Reading the Binding Face of a UxaA Family Hydrolase, One Nanobody Mutant at a Time

The surface that the binder covers on this target, a UxaA family hydrolase from Variovorax, is built from short strands and the loops beside them. Much of it is nonpolar: prolines, phenylalanines, a leucine and a cysteine offer greasy or flat places to rest against. Around them sit a lysine, a glutamine and exposed stretches of backbone, which can reward a polar partner. The binder is a nanobody, a single antibody domain that reaches its target mainly through three loops, CDR1, CDR2 and CDR3.

The binding outcomes here are predictions, worked out from modeled complexes of the target and the binder, and the structures are computed too; nothing has been measured. Whether any of these designs really binds is unknown.

The target chain, which may be one domain of the full protein: MKRSIRLAAEDNVAIAFEEIVPDDWVECASIALRASSLVPFGHKIALVDIPKGQPVFRYGVPIGFTLSDVPSGAHVHSHNLCTYFLDHQ

The starting nanobody: EVQLVESGGGQVETGGSLRLSCQASGSTSSILVMAWFRQRPGKEREFVATIPISSGTPTYGSSVKGRFTISRDNAKSTVYLQMNSLKPEDTAVYYCYARDSVRFSWGQGTQVTVSS

The predicted pose of the binder on its target:
Amino acid sequence: MKRSIRLAAEDNVAIAFEEIVPDDWVECASIALRASSLVPFGHKIALVDIPKGQPVFRYGVPIGFTLSDVPSGAHVHSHNLCTYFLDHQ
Amino acid sequence: EVQLVESGGGQVETGGSLRLSCQASGSTSSILVMAWFRQRPGKEREFVATIPISSGTPTYGSSVKGRFTISRDNAKSTVYLQMNSLKPEDTAVYYCYARDSVRFSWGQGTQVTVSS
């Protein structure tokens, strides 16, 4: 199994501790899920289905919202995540 | 481009209620999500509540869950924040937020003051 870590209980994403390729089994604490996309080391993987427009939580804080439906096991990154806090508009 | 105007702020006693409104105008048909943030005195701006336009399923910050309700009126491109059981720590400037596929906007904010 590939390893990932959930940084807070509220998080709906985990951080990949190694490169994950499609169809890998990924362990996060007591959860096992099947990766649906490539997830580079240090990137986020969805722990649950995250419908379009819903917040992504990391360290218990909502960092942004999804731009599309993100299934469990998918890579979460700038292609499907838009951050909330932009002081520089 | 989208412009946001908040209203409904004011003073209220602990335990009271207020209803904030945010009217969006301009290129509103492309808005993906709307949200409320707040900035308490001496603190950074923090998340309060959000509602995606597609599903309408809201999400709340932990400090307001169960007390605040976000809702929207699709016909008017307006979102509301119903604030019940208000506490002094809810004192803040409340900002409306909207995001489309190209850009996002903040409102200028509305002051909420909760007295003890």
């Amino acid at each position: 199994m590939k390893r990932s870590i959930r940084l807070a209980a509220e998080d709906n994403v985990a951080i990949a501790f190694e490169e994950i390729v499609p169809d890998d089994w990924v362990e996060c604490a007591s959860i096992a899920l099947r990766a649906s996309s490539l997830v580079p080391f240090g990137h986020k993987i969805a722990l649950v289905d995250i419908p379009k427009g819903q917040p992504v939580f990391r360290y218990g804080v909502p960092i942004g919202f999804t731009l599309s439906d993100v299934p469990s096991g998918a890579h979460v990154h700038s292609h499907n995540l838009c951050t909330y806090f932009l002081d520089h508009q | 481009e989208v412009q946001l105007v908040e209203s409904g702020g004011g003073q209220v006693e602990t335990g009271g209620s207020l209803r904030l409104s945010c009217q969006a105008s301009g290129s509103t048909s492309s808005i993906l999500v709307m949200a409320w943030f707040r900035q308490r005195p001496g603190k950074e701006r923090e998340f309060v509540a959000t509602i995606p336009i597609s599903s309408g399923t809201p999400t709340y910050g932990s400090s307001v869950k169960g007390r605040f309700t976000i809702s929207r009126d699709n016909a008017k491109s307006t979102v509301y924040l119903q604030m019940n059981s208000l506490k002094p720590e809810d004192t803040a400037v409340y900002y409306c937020y909207a995001r489309d596929s190209v850009r996002f906007s903040w409102g200028q904010g509305t002051q909420v003051t909760v007295s003890s």

Residues are numbered in sequence along each chain shown, so the nanobody numbers don't follow an antibody numbering scheme.

In the starting model, V33 in CDR1 rests on the target's G53 and F65. In CDR2, T50 and P52 sit against the target's P55 and G53, the backbone of T57 hydrogen-bonds to Q54, and T59 both hydrogen-bonds to Q54 and packs against P55 and F57. CDR3 supplies Y97 against Y84, R99 against F65 and C82, and F104 against L86. Framework residues F37, R45 and F47 cover Y84, F85 and P62. Each mutant below is compared with the current lead, which at first is this starting design.

What happens with P to I at position 52, S to D at position 54 and F to R at position 104? The first two lie in CDR2, near the target's G53 and K52, and the third lies in CDR3 beside L86.

Result: this mutant comes out behind in the prediction, and the starting design remains the current lead. The model finds no placement it can trust for the new side chains, so there are no new contacts to compare. One possible factor is that arginine gives up the aromatic, nonpolar surface that F104 lays on L86. The three substitutions arrive together, so none can be singled out.

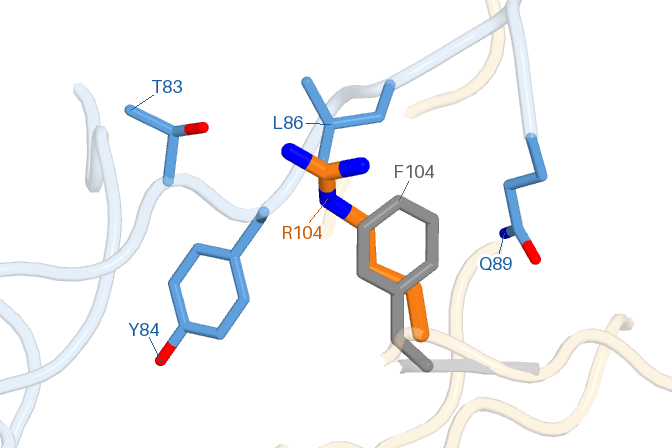
Close-up of F104R laid onto the earlier design's pose, near target residues T83, Y84, L86 and Q89, with the old side chain gray, the new one orange and the target blue. Dashes in these pictures mark polar contacts in a single prediction; the description keeps to bonds found in a majority of the models.

Can the loops take L to V at position 32, S to N at position 54, R to Y at position 99 and S to A at position 105? L32 and S54 have only light contact with the target, at K52 and L67 for the first and K52 for the second. R99 packs against F65 and C82, while S105 has no lasting contact.

Result: the combination is disfavored by the calculation, so the current lead stays the same. The new pose is too uncertain to read, and the old contacts don't explain the loss. Tyrosine could in principle suit the nonpolar pair F65 and C82, but this mutant can't test that idea alone.

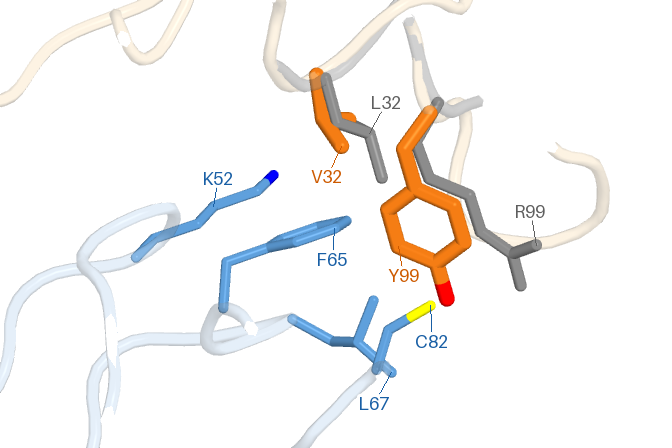
Close-up of R99Y and L32V laid onto the earlier design's pose, near target residues K52, F65, L67 and C82.

What if the side chains become bulkier or greasier, with P to W at position 52, S to Q at position 54, T to Y at position 59 and R to I at position 99? T59 is the busiest of these, bonded to Q54 and packed on P55 and F57.

Result: these substitutions are expected to hurt, and they are not carried forward. No dependable arrangement emerges for any of the four. A likely contributor is size: tryptophan and tyrosine are much larger than the proline and threonine they replace, and may not fit the same space. How much each one matters remains open.

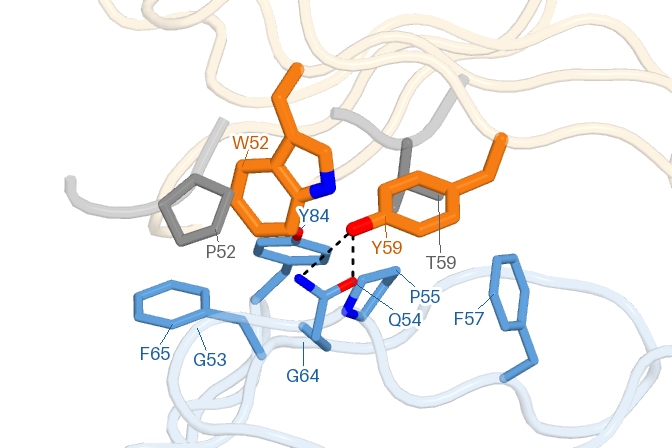
Close-up of T59Y and P52W, near target residues G53, Q54, P55, F57 and F65.

How does a single, small change fare, T to S at position 59? Serine keeps the hydroxyl group of threonine but drops a methyl group.

Result: the mutant is favored by the calculation and becomes the current lead. S59 keeps the hydrogen bond to Q54 and the packing on P55, while the contact with F57 disappears. Because this is the only substitution, the predicted gain belongs to it. The contacts show what survives, but they don't show why losing one of them should help.

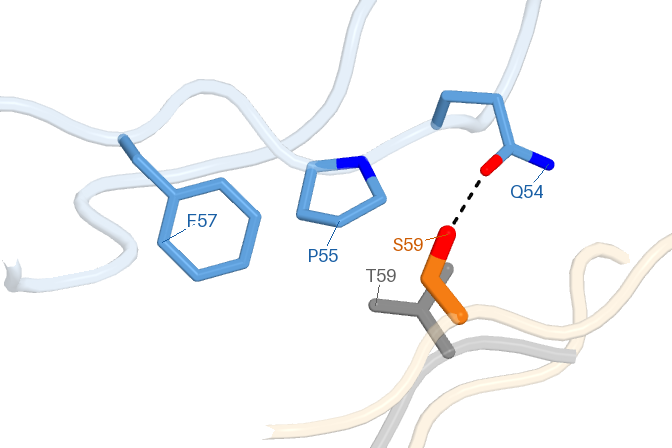
Close-up of T59S, near target residues Q54, P55 and F57.

Does CDR3 tolerate Y to G at position 97, S to F at position 101 and F to Y at position 104? In the current lead, Y97 packs on Y84 and hydrogen-bonds to its backbone. F104 now covers Y84, F85, L86 and D87, and S101 only grazes H88.

Result: this mutant falls far behind in the prediction, so T59S still defines the current lead. The modeled pose can't be relied on. Glycine has no side chain with which to replace the tyrosine's contacts, which probably contributes, though the other two substitutions may matter as well.

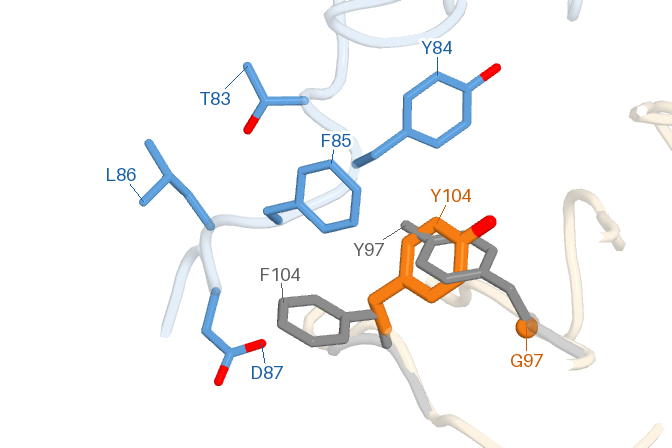
Close-up of F104Y and Y97G laid onto the earlier design's pose, near target residues T83, Y84, F85, L86 and D87.

What does CDR3 do with R to Y at position 99, V to G at position 102 and F to K at position 104? Here R99 is richly connected: it packs on F65 and C82, forms a salt bridge with D87, and hydrogen-bonds to H88 and to the backbone of T83 and L86. V102 packs on Q89 and shares a backbone hydrogen bond with H88.

Result: the set comes out ahead and is carried forward as the current lead. The binder shifts on the target. Y99 now packs on F65, L67 and C82, K104 hydrogen-bonds to the backbone of T83, and G102 has no lasting contact. The unchanged L32 gains packing on K52, G53 and L67. Tyrosine's aromatic ring plausibly suits this nonpolar patch better than a charged arginine does, but the three substitutions share the credit.

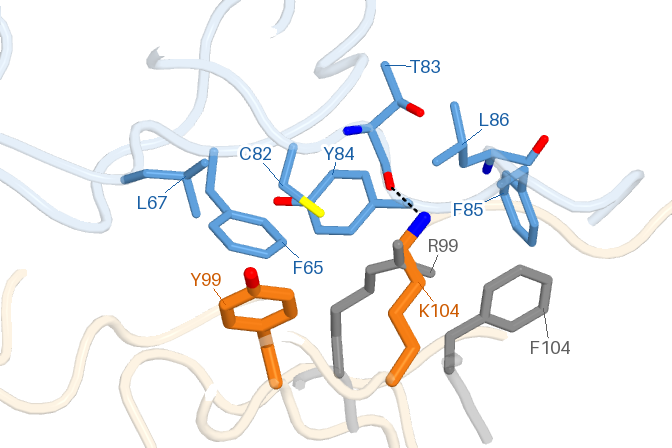
Close-up of R99Y and F104K, near target residues F65, L67, C82, T83 and Y84.

Now for P to L at position 52, I to T at position 53, D to E at position 100 and K to F at position 104. P52 packs on G53 and Q54, and K104 holds the backbone of T83. I53 and D100 have no lasting contact.

Result: the calculation strongly disfavors this mutant, and the current lead is unchanged. The model can't place the altered residues with confidence. Phenylalanine can't make the side-chain hydrogen bond that lysine makes to T83, a plausible part of the problem. The other three changes keep the cause uncertain.

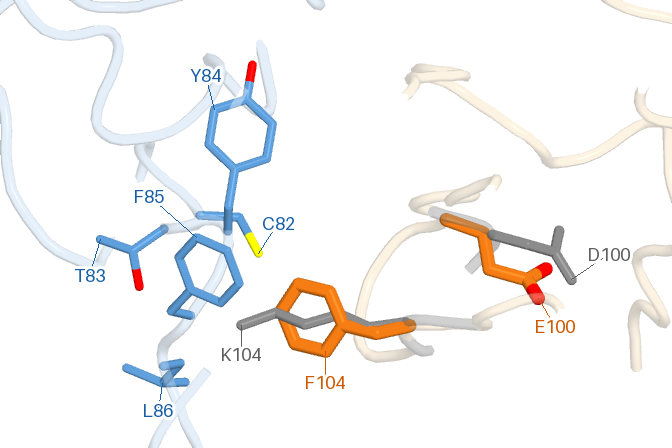
Close-up of K104F and D100E laid onto the earlier design's pose, near target residues C82, T83, Y84, F85 and L86.

Would V to I at position 33, P to N at position 52 and K to Y at position 104 sit well together? V33 packs on G53 and F65, close to the region that P52 covers.

Result: the trio is expected to hurt badly, and none of it is kept. Again there is no pose worth interpreting. Tyrosine at 104 has a polar hydroxyl but not lysine's positive charge, so it may be a poor stand-in; the blame could equally lie with either of the other positions.

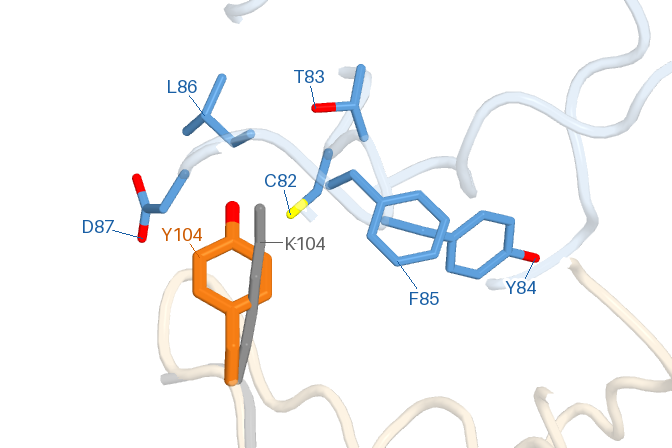
Close-up of K104Y laid onto the earlier design's pose, near target residues C82, T83, Y84, F85 and D87.

What follows from P to S at position 52, S to G at position 55, S to G at position 59 and Y to R at position 99? S55 hydrogen-bonds to Q54, and S59 packs on P55.

Result: the mutant comes out far behind, and the current lead holds its place. This time the contacts can be followed. S52 and G59 touch the target only lightly, G55 loses its bond to Q54, and L32 loses its packing on K52, G53 and L67. R99 keeps F65 and C82 but not L67. Both R99 and K104 form salt bridges with D87, yet the prediction still drops sharply. The likely reading is that these charged contacts don't make up for the packing lost elsewhere.

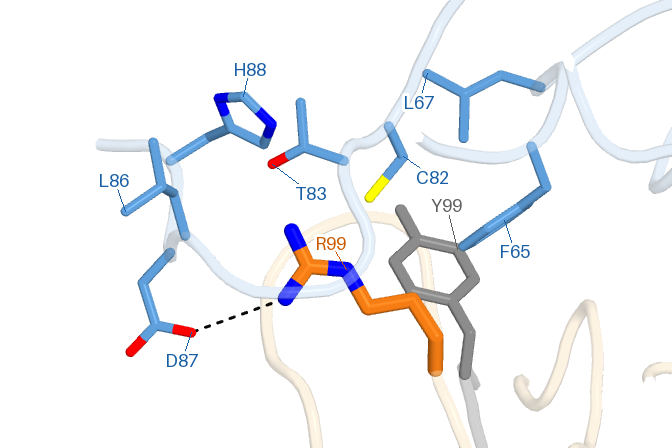
Close-up of Y99R, near target residues F65, L67, C82, D87 and H88.

What does K to T at position 104 do by itself? This tests the residue that hydrogen-bonds to the backbone of T83.

Result: this one substitution is strongly disfavored, so K104 stays. Threonine yields no trustworthy pose. It is polar, but it is shorter than lysine and carries no charge, which probably leaves it less able to serve the same spot. With nothing else altered, the predicted loss can be assigned to position 104.

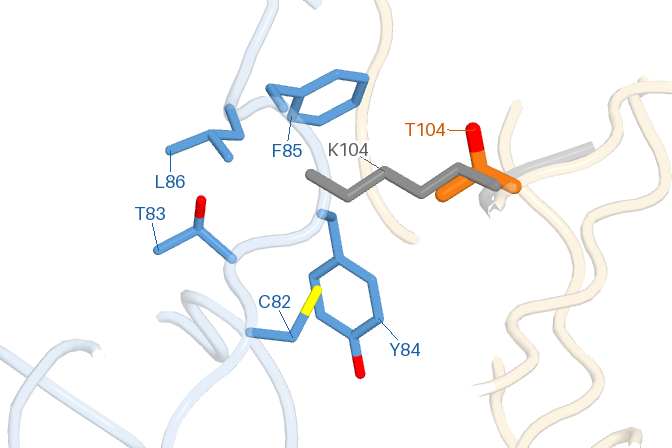
Close-up of K104T laid onto the earlier design's pose, near target residues C82, T83, Y84, F85 and L86.

How about V to N at position 33, T to A at position 57, S to I at position 59 and Y to V at position 97? V33 and Y97 both pack on F65, Y97 also covers Y84, and T57 merely brushes Q54.

Result: the prediction puts this mutant far behind, and the current lead carries on. There is no reliable new interface to examine. Asparagine puts a polar group where V33 offers a nonpolar one, and valine lacks the aromatic ring of Y97. Either could contribute, but the group can't be separated.

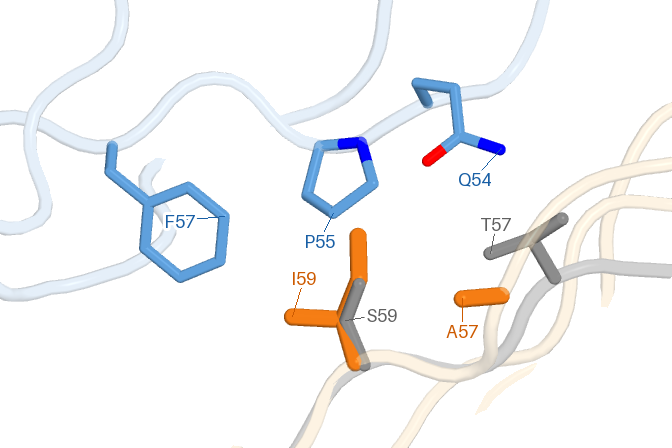
Close-up of S59I and T57A laid onto the earlier design's pose, near target residues Q54, P55 and F57.

Can P to D at position 52, Y to N at position 97 and Y to L at position 99 replace what is there? The two tyrosines together cover F65, L67, C82 and Y84.

Result: a large predicted loss, and no change of lead. The model offers no confident view of the replacements. Two aromatic rings vanish at once from a patch rich in nonpolar residues, which is a reasonable suspect, although the new charge at position 52 could also matter.

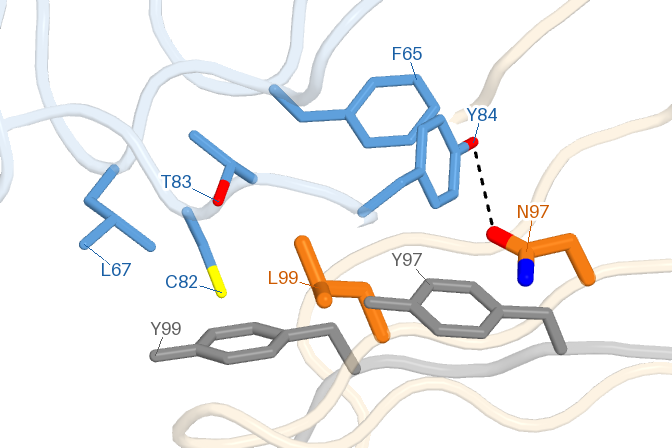
Close-up of Y99L and Y97N, near target residues F65, L67, C82, T83 and Y84.

What if CDR1 and CDR2 change through V to P at position 33, P to K at position 52 and S to K at position 59? These residues pack on G53 and F65, on G53 and Q54, and on P55, respectively.

Result: the calculation places this mutant well below the current lead, which is retained. The pose is again unresolved. Two added lysines bring positive charge to a neighborhood that already contains the target's own K52, so repulsion may play a part. The proline at 33 is a separate possible cause.

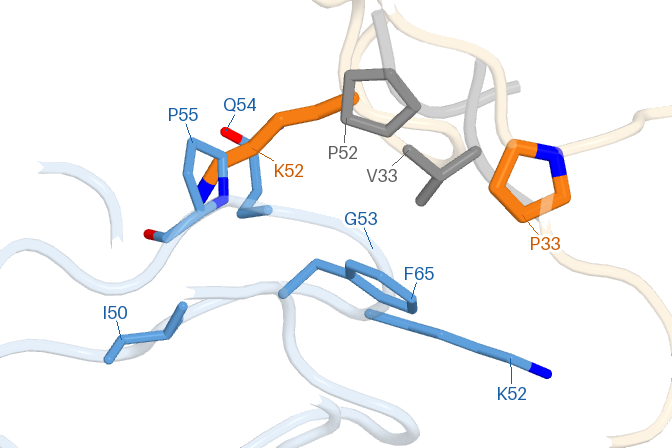
Close-up of P52K and V33P laid onto the earlier design's pose, near target residues K52, G53, Q54, P55 and F65.

Is there room for V to F at position 33, S to R at position 54 and Y to F at position 99? The last swap removes only a hydroxyl group, while the first adds considerable bulk.

Result: the mutant is expected to hurt severely, so all three substitutions are dropped. No settled contacts are available. The arginine sits where S54 lightly touches the target's K52, and two like charges there are unlikely to help. Whether Y99 needs its hydroxyl can't be judged from this group.

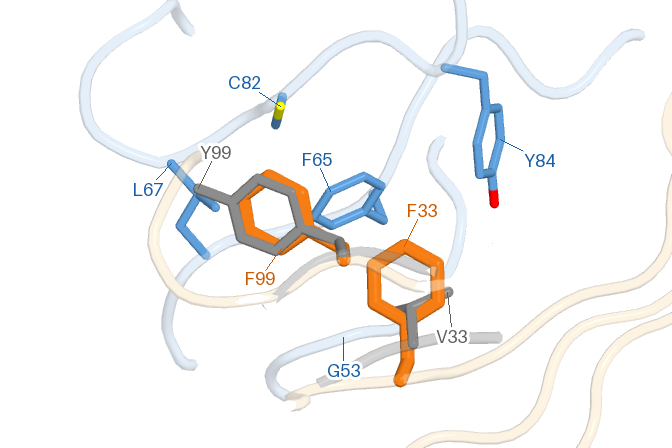
Close-up of Y99F and V33F, near target residues G53, F65, L67, C82 and Y84.

What does P to A at position 58 change? This CDR2 proline has no lasting contact with the target.

Result: it comes out level with the current lead in the prediction, and the lead is kept as it was. A58 makes no lasting contact either, which fits the neutral outcome.

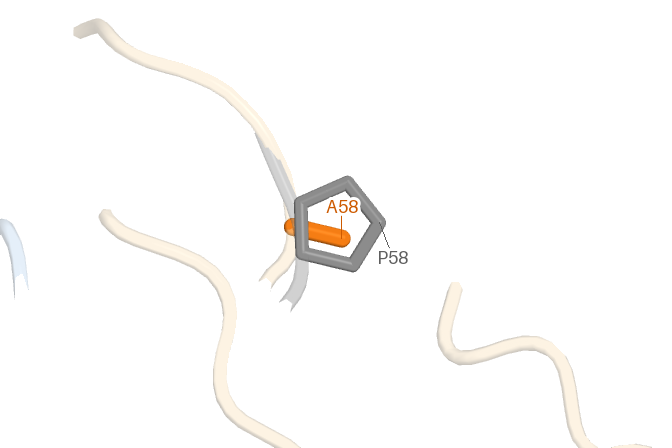
Close-up of P58A, with no target residue close enough to be drawn.

How do P to L at position 52, S to T at position 59, D to Q at position 100 and S to E at position 101 perform as a set? Leucine at 52 has appeared before, in different company, and threonine at 59 restores the starting residue.

Result: this mutant is favored by the calculation and becomes the current lead. L52 packs on G53, and T59 reaches both P55 and F57. K104 adds packing on C82, while neither Q100 nor E101 touches the target steadily. There are losses too: L32 leaves L67, T50 leaves P55, and S55 gives up its bond to Q54. The contacts alone don't account for the gain, and the credit stays with the set.

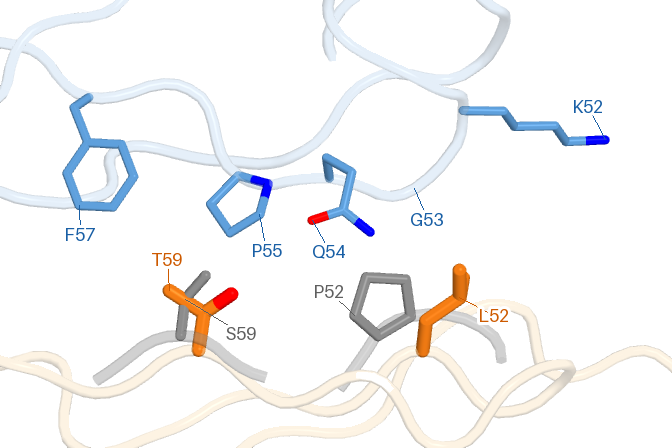
Close-up of P52L and S59T, near target residues K52, G53, Q54, P55 and F57.

Where does L to Y at position 52, Y to V at position 97 and K to L at position 104 lead? K104 now packs on C82 as well as bonding to the backbone of T83.

Result: far behind in the prediction, with the current lead left intact. The new side chains have no dependable placement. Leucine is nonpolar and can't form lysine's hydrogen bond, a probable weakness, but the changes at 52 and 97 are tangled up with it.

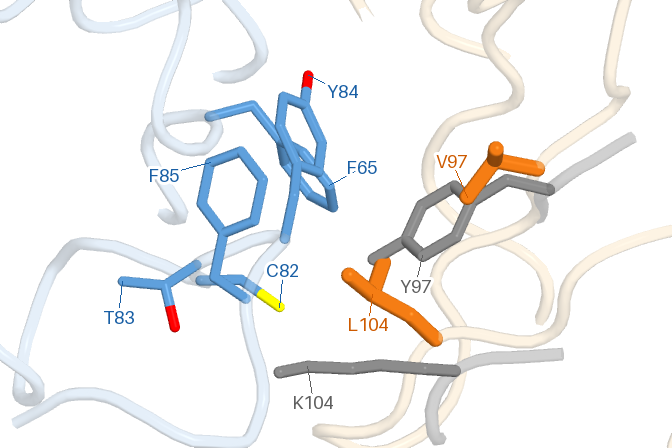
Close-up of K104L and Y97V, near target residues F65, C82, T83, Y84 and F85.

And what of L to P at position 52, G to V at position 102 and K to F at position 104? The first two bring back residues from the starting design, and so does the third.

Result: the trio is strongly disfavored, and the current lead stands. Its pose can't be read with confidence. As before, phenylalanine lacks the polar group that lets K104 bond to T83, which may contribute; the separate effects of P52 and V102 remain unknown.

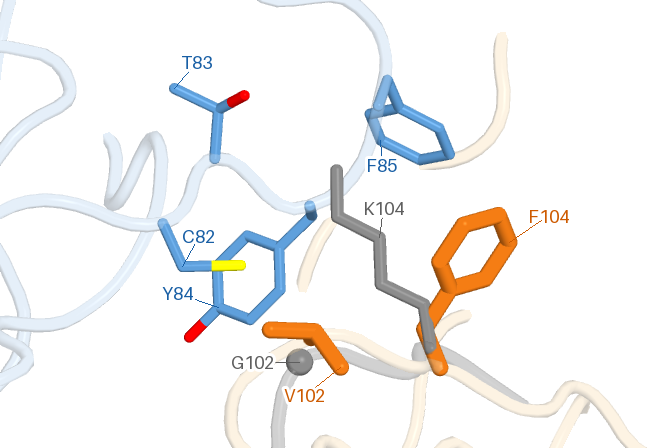
Close-up of K104F and G102V laid onto the earlier design's pose, near target residues C82, T83, Y84 and F85.

The overall best is therefore the mutant that brought in L52, T59, Q100 and E101 on top of Y99, G102 and K104. It is predicted to be far better than the starting design, with moderate confidence in its modeled interface.

The final nanobody: EVQLVESGGGQVETGGSLRLSCQASGSTSSILVMAWFRQRPGKEREFVATILISSGTPTYGSSVKGRFTISRDNAKSTVYLQMNSLKPEDTAVYYCYAYQEGRKSWGQGTQVTVSS

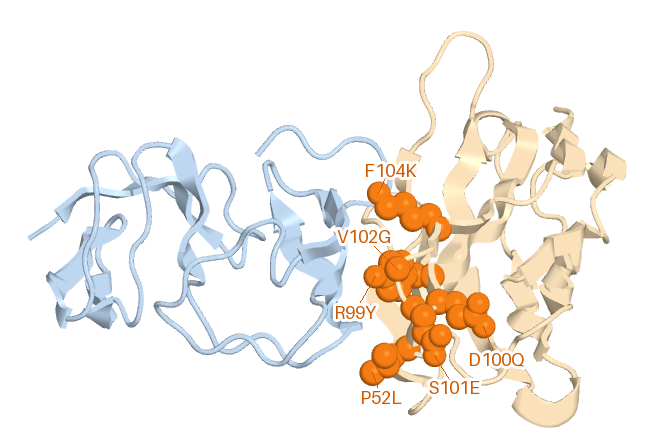
The whole final complex, with the target pale blue, the binder pale orange and the side chains that differ from the start shown as orange spheres.

What does this target want from a binder? The predictions favor a mostly nonpolar interface with a well-placed polar anchor. The clearest position is 104, where lysine bonds to the backbone of T83 and packs on C82. Replacing it with threonine alone is enough for a large predicted loss, and every group that swaps it for phenylalanine, tyrosine or leucine also falls far behind. Arginine was tried only in the starting context, alongside other changes, so it remains an open question.

In CDR3, aromatic side chains look best at 97 and 99. Y97 covers F65 and Y84, and every group that removes it does badly. Y99 covers F65, L67 and C82, and groups that turn it into arginine, leucine or phenylalanine lose heavily. Still, tyrosine at 99 appears in both a losing and a winning group, so its surroundings matter.

In CDR1, V33 fits against G53 and F65, and isoleucine, asparagine, proline and phenylalanine all appear only in losing groups. In CDR2, position 59 favors a small hydroxyl side chain. Serine beats threonine when tested alone, yet threonine returns in the final set, so the choice between them depends on context. Position 52 accepts proline or leucine against G53, though leucine also fails in one group; polar, charged and large aromatic replacements appear only in losing ones. The unchanged framework residues F37, R45, F47 and W106 complete the contact with P62, Y84 and F85.

The predictions advise against giving up K104, stripping the aromatic rings from CDR3, or trading packing for new charges. Most of these lessons come from substitutions made together, so they are best treated as leads for single-substitution tests.